User: The target is an HPr-rel-A system PqqD family peptide chaperone from Alphaproteobacteria: MTQKIRRNDDVFTAPVDGTILLLNAETGSYHGLSPVASRIWELLADPTDETALVSQLLAEFAVTPEQCAREVTDFLAALRARGLIDET

The starting design is a 90-residue minibinder: SLEEKLRRLLRAAKRLVRNGEENLDELSPVLKRQFHKLKFATIKHIAENSKSPEVREEAKELFEELLEQVKDDIEEFSEDIAEVRAELAR

Here is the predicted structure of the unmutated complex.
Amino acid sequence: MTQKIRRNDDVFTAPVDGTILLLNAETGSYHGLSPVASRIWELLADPTDETALVSQLLAEFAVTPEQCAREVTDFLAALRARGLIDET
Amino acid sequence: SLEEKLRRLLRAAKRLVRNGEENLDELSPVLKRQFHKLKFATIKHIAENSKSPEVREEAKELFEELLEQVKDDIEEFSEDIAEVRAELAR
């Protein structure tokens, strides 16, 4: 059984000048996202998993598999710590 | 419900407009211009989706406060302002 993750429904997403800003309506905190993080956030609109995220990002960005996996893992951990994703 | 989510978003928007940068949580740097645009985008979303007259009036009040904040840079945010005005007029 593959664990699925998606972005939390209480997080407001605003595209601003080619980047994404998040507002957590529950906590009132806001965050800016890098280009790669913005893409991960877009992919989290639908349930997915870490393997699928890495596969998609490797197809889109010129990064090594090791760098990509580390960045996905670190970013998901940061989102999880802030209550910005749901897991099933 | 949608309206409960919009009321929470309105509360968060009030924090953004009235409390400035105190709610920045580090994921990436956010420029002053981007922060102001987030405020406009948030108010626009509330105005676009809420059917509550109370929520819409509070959003209009917040918009006017934001206009005062950016008064020296109005031309920079002209499109954002026009979009919010259009939604508030509906």

How does it sit?

Advisor: Two binder helices lie against the target's strands. Binder Leu9, Leu16, Phe35, Leu38 and His45 cover a hydrophobic patch formed by target Phe12, Leu21, Leu23 and Tyr30. Binder Arg8 and Arg33 form salt bridges with target Asp10 and Asp17, respectively. Every structure and effect described here is computed, not measured.

User: Is changing binder Lys39 to Leu beneficial, detrimental or neutral?

Advisor: Beneficial, by prediction. Neither side chain at this second-helix position keeps in touch with the target, so contacts don't explain the gain. This variant becomes the parent sequence, the base for further mutations.

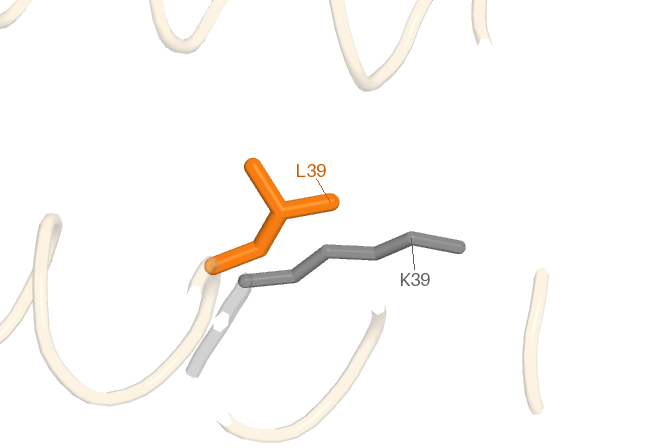
Lys39 to Leu, with the old side chain gray and the new orange; target residues, blue in close-ups, are too distant to appear. Dashes in these pictures mark polar contacts in a single prediction; the discussion ignores those that don't recur across predictions.

User: Where does Ser28 to Lys stand relative to the parent sequence?

Advisor: Ahead in predicted binding, and it is kept. In the binder's loop, serine has no lasting contact, whereas lysine rests against target Gly32 and Leu33 and makes a backbone-to-backbone hydrogen bond with that glycine. Binder Asp25 and Leu27 also engage target Arg82 and His31, suggesting that the loop settles onto the target.

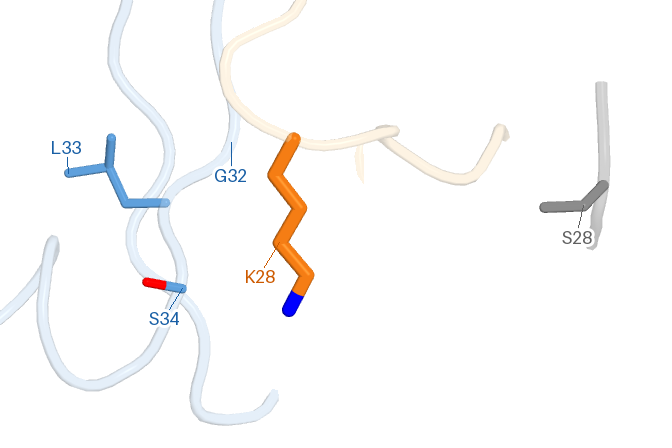
Ser28 to Lys beside target Gly32, Leu33 and Ser34, with the old binder overlaid on the new pose.

User: Does Glu21 to Lys with Thr42 to Gly make a stronger or weaker binder?

Advisor: A much weaker one, as modelled. Loop position 21 loses its light touch on target Tyr30. In the second helix, threonine sits against target Phe12 and Leu23, while glycine only grazes Phe12. Either mutation could be responsible.

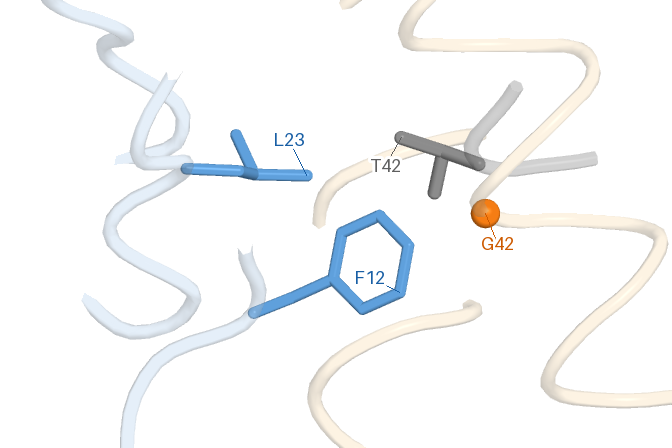
Thr42 to Gly beside target Phe12 and Leu23.

User: Would I regret ordering Glu26 to Ser with Arg33 to Glu?

Advisor: No, predicted binding improves, and both carry forward. Binder Glu26 only brushes target Arg82, whereas serine hydrogen-bonds to the backbone of target Gly32. Position 33 trades its salt bridge with target Asp17 for a like-charge encounter, but binder Lys37 takes over that bridge, perhaps offsetting the cost.

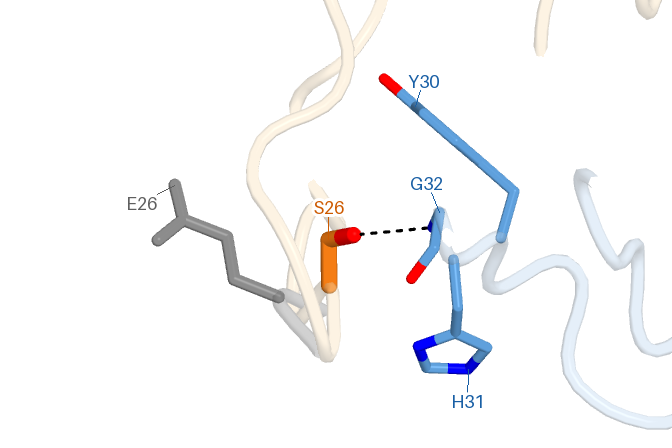
Glu26 to Ser beside target Tyr30, His31 and Gly32.

User: Any binding penalty from Lys28 to Arg with Lys37 to Glu?

Advisor: Yes, a large predicted penalty. Arginine gains a hydrogen bond to target Thr19 but loses the backbone pairing with Gly32. Glutamate replaces the bridge to target Asp17 with a second nearby negative charge. Repulsion is plausible, though the two effects aren't separated.

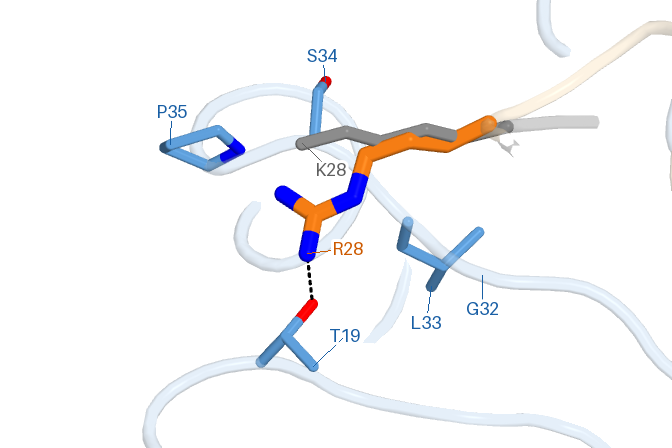
Lys28 to Arg beside target Thr19, Gly32 and Leu33.

User: Which label fits Lys5 to Gln: beneficial, detrimental or neutral?

Advisor: Strongly detrimental in the prediction. This first-helix lysine forms a salt bridge with target Asp9, while neutral glutamine merely skims Asp9 and Asp10. That acidic patch probably prefers a positive partner.

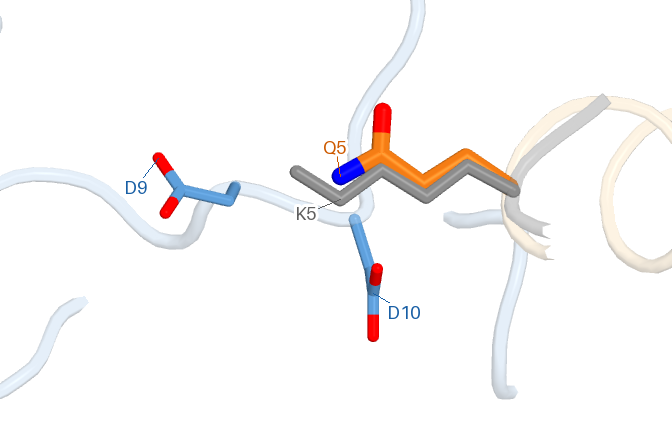
Lys5 to Gln beside target Asp9 and Asp10.

User: Where does Glu4 to Gly with Ala41 to Val stand?

Advisor: Ahead of the parent sequence, as computed, so both stay. Position 4 makes no stable target contact either way. At second-helix position 41, alanine hardly reaches target Phe12 and Ala14, while the larger valine nestles against both. Better hydrophobic filling may help, but this pair alone can't assign credit.

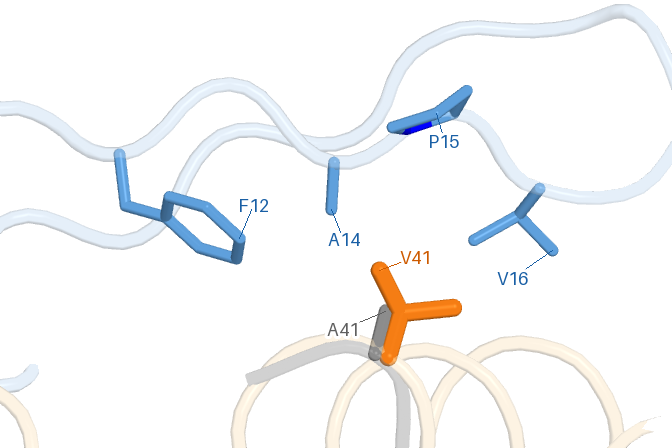
Ala41 to Val beside target Phe12 and Ala14.

User: On this parent sequence, is Lys5 to Gln stronger or weaker?

Advisor: Weaker, by prediction. Here lysine only grazes target Asp9 and Asp10, and glutamine lies against Asp9, so a broken salt bridge isn't the explanation. Binder Glu21 and Asn23 lose hydrogen bonds to target Tyr30, which may matter more.

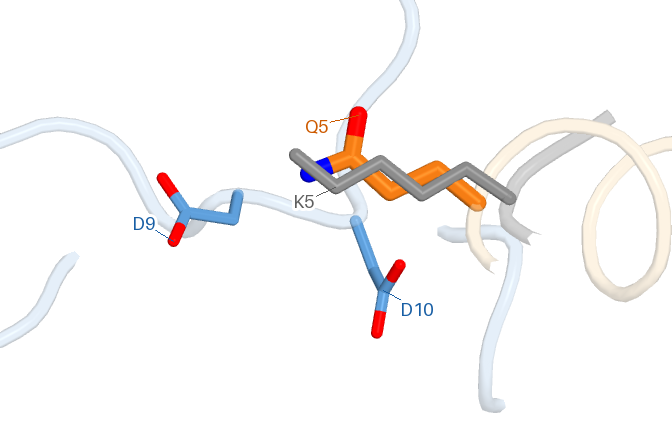
Lys5 to Gln near target Asp9 and Asp10.

User: Would I regret combining Lys5 to Gln with Val41 to Ala?

Advisor: Probably; modelled binding gets far worse. Glutamine hydrogen-bonds to the backbone of target Asp9, but alanine loses target Ala14 while retaining Phe12, and several binder loop hydrogen bonds disappear. The drop exceeds that from glutamine alone, suggesting that valine contributes.

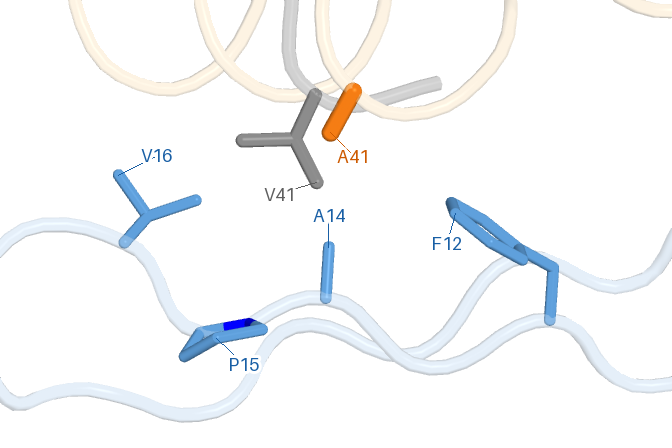
Val41 to Ala beside target Phe12 and Ala14.

User: Any penalty from Glu21 to Lys by itself?

Advisor: Yes, a large one is predicted. The binder's backbone here hydrogen-bonds to target Tyr30; with lysine, only a glancing contact remains. Reversing the charge may reposition the loop. This mutation could also account for the earlier loss alongside Thr42 to Gly.

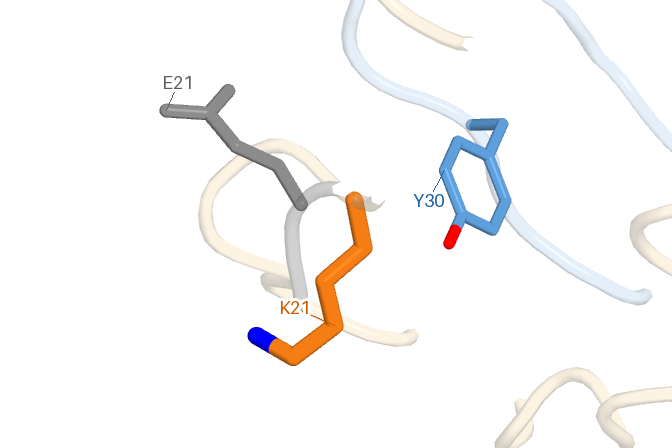
Glu21 to Lys beside target Tyr30.

User: How would you label Phe35 to Ile?

Advisor: Strongly detrimental, as modelled. Both side chains meet target Tyr30 from the second helix, but the binder shifts, and its Glu21 and Asn23 lose their hydrogen bonds to that tyrosine. Isoleucine branches close to the backbone and may fit awkwardly.

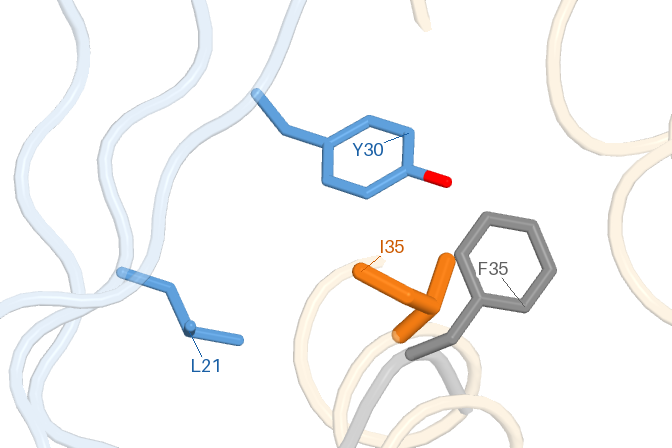
Phe35 to Ile beside target Leu21 and Tyr30.

User: And where does Phe35 to Leu stand?

Advisor: About level with the parent sequence in the prediction, so phenylalanine stays. Leucine preserves the contact with target Tyr30, while binder Leu38 exchanges target Tyr30 for Leu23. Taken with isoleucine, this suggests that shape matters more here than an aromatic ring.

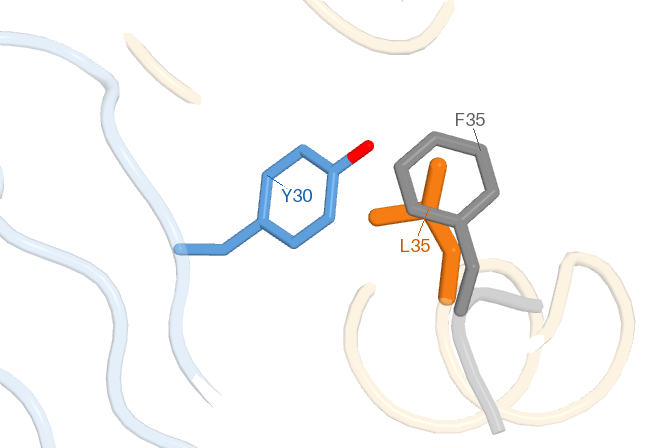
Phe35 to Leu beside target Tyr30.

User: Is the variant with Leu16 to Gly and Lys28 to Arg stronger or weaker?

Advisor: It is expected to be far weaker. In the parent sequence, the leucine covers target Leu23 and Tyr30, and the lysine's backbone pairs with target Gly32. The variant can't be placed reliably, so its contacts are unknown. Glycine may strip away packing and loosen the first helix, but arginine could contribute too.

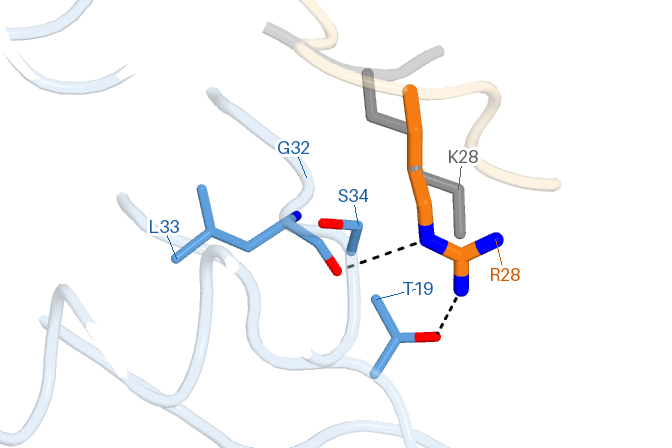
Lys28 to Arg near target Thr19, Gly32 and Leu33.

User: Is Asp25 to Pro something I'd regret ordering?

Advisor: Probably; predicted binding falls sharply. Aspartate holds target Arg82 through a salt bridge and a backbone hydrogen bond. Proline, uncharged and rigid, keeps neither. Binder Asn23 and Ser26 also lose hydrogen bonds, suggesting a wider disturbance of the loop.

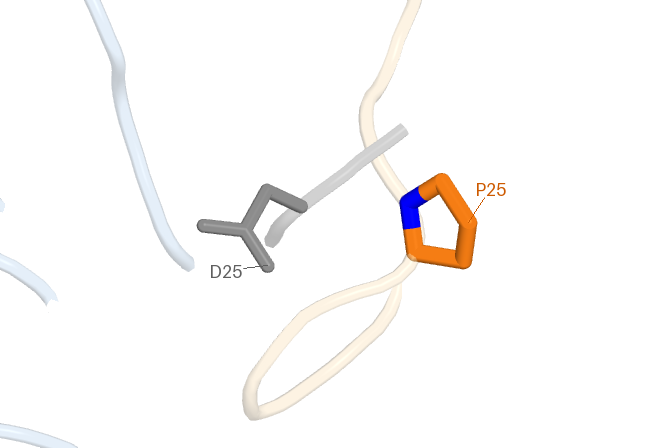
Asp25 to Pro, with the old binder overlaid on the new pose and no target residue near enough to draw.

User: Any penalty from Ile46 to Val?

Advisor: Essentially none is predicted, and no bonus either. Neither residue engages the target steadily from this second-helix position, which may be why trimming it matters little. Isoleucine stays.

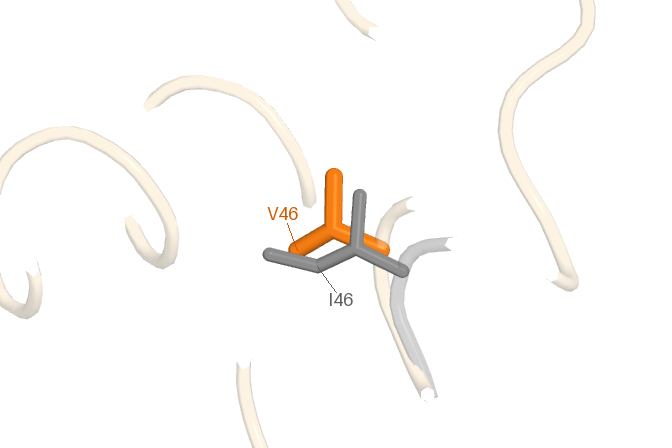
Ile46 to Val, with no target residue near enough to draw.

User: Is Lys37 to Tyr with His45 to Leu beneficial, detrimental or neutral?

Advisor: Severely detrimental, as computed. The lysine lies against target Val16 and bridges to Asp17, while the histidine meets target Phe12. Tyrosine can't supply that positive charge, but the variant's placement is too uncertain to read contacts, and neither mutation can be singled out.

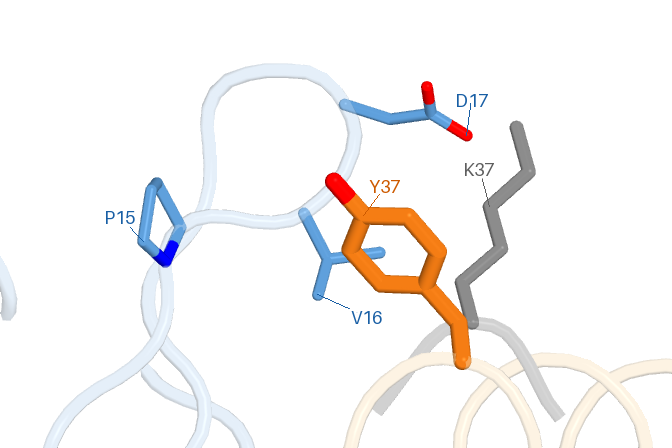
Lys37 to Tyr beside target Pro15, Val16 and Asp17.

User: Where does Arg8 to Tyr with Leu16 to Met stand?

Advisor: Far behind the parent sequence in predicted binding. Tyrosine gives up arginine's salt bridge with target Asp10 and only brushes Ala25. Methionine still covers target Leu23 and Tyr30, though several binder loop hydrogen bonds vanish. The lost charge is a plausible cause, but it isn't isolated.

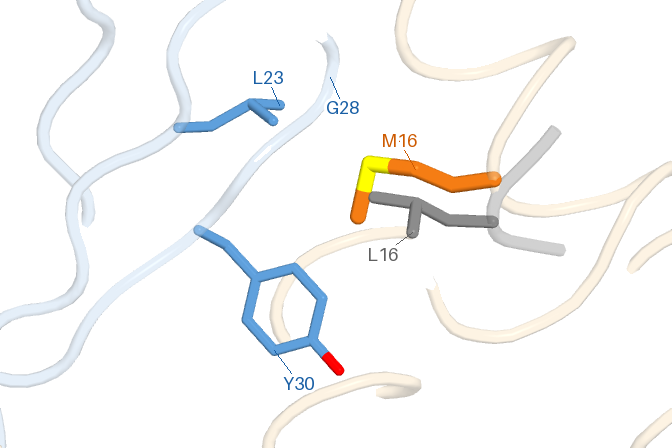
Leu16 to Met beside target Leu23, Gly28 and Tyr30.

User: Does Glu21 to Ala with Val30 to Ala give a stronger or weaker binder?

Advisor: A weaker one, by prediction. Binder position 21 loses its backbone hydrogen bond to target Tyr30, and binder position 30 no longer reaches target Leu21, Tyr30 and His31. The small alanines probably leave the loop less supported.

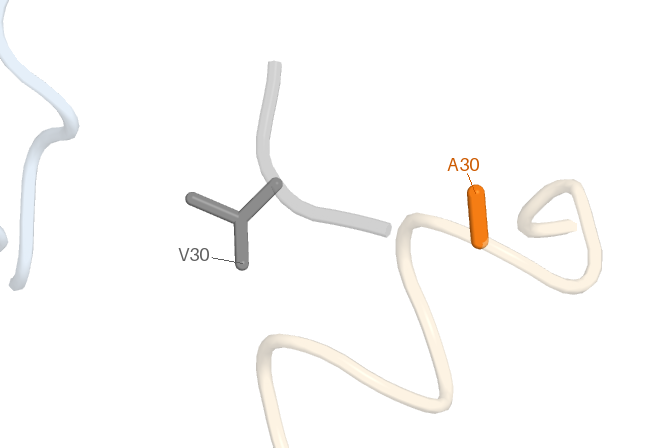
Val30 to Ala, with the old binder overlaid on the new pose and no target residue close enough to show.

User: Which design is best overall?

Advisor: The one carrying Glu4 to Gly, Glu26 to Ser, Ser28 to Lys, Arg33 to Glu, Lys39 to Leu and Ala41 to Val. It has a confidently modelled interface and is predicted to bind far better than the start: SLEGKLRRLLRAAKRLVRNGEENLDSLKPVLKEQFHKLLFVTIKHIAENSKSPEVREEAKELFEELLEQVKDDIEEFSEDIAEVRAELAR

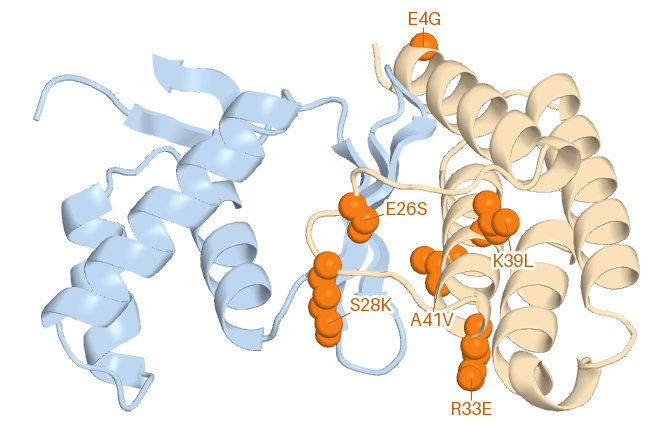
The whole final complex, with the target pale blue, the binder pale orange and the side chains that differ from the start as orange spheres.

User: What does this target want from a binder?

Advisor: The predictions favor hydrophobic cover over target Phe12, Ala14, Leu21, Leu23 and Tyr30, supplied by binder Leu9, Leu16, Leu38, Val41 and either phenylalanine or leucine at 35. They also favor positive side chains at binder positions 5, 8 and 37, near target Asp9, Asp10 and Asp17.

In the binder's loop, they favor Glu21, Asn23, Ser26, Leu27 and Lys28 hydrogen-bonding along target Tyr30 to Gly32, with binder Val30 adding packing and Asp25 pairing with target Arg82. Many poorer variants lose some of these bonds, even when mutated elsewhere.

On the binder, they argue against glutamine at 5, lysine at 21, proline at 25 and isoleucine at 35. Shrinking positions 16, 30 or 42, or removing the positive charge at 8 or 37, also looks unfavorable, though that evidence comes only from paired mutations.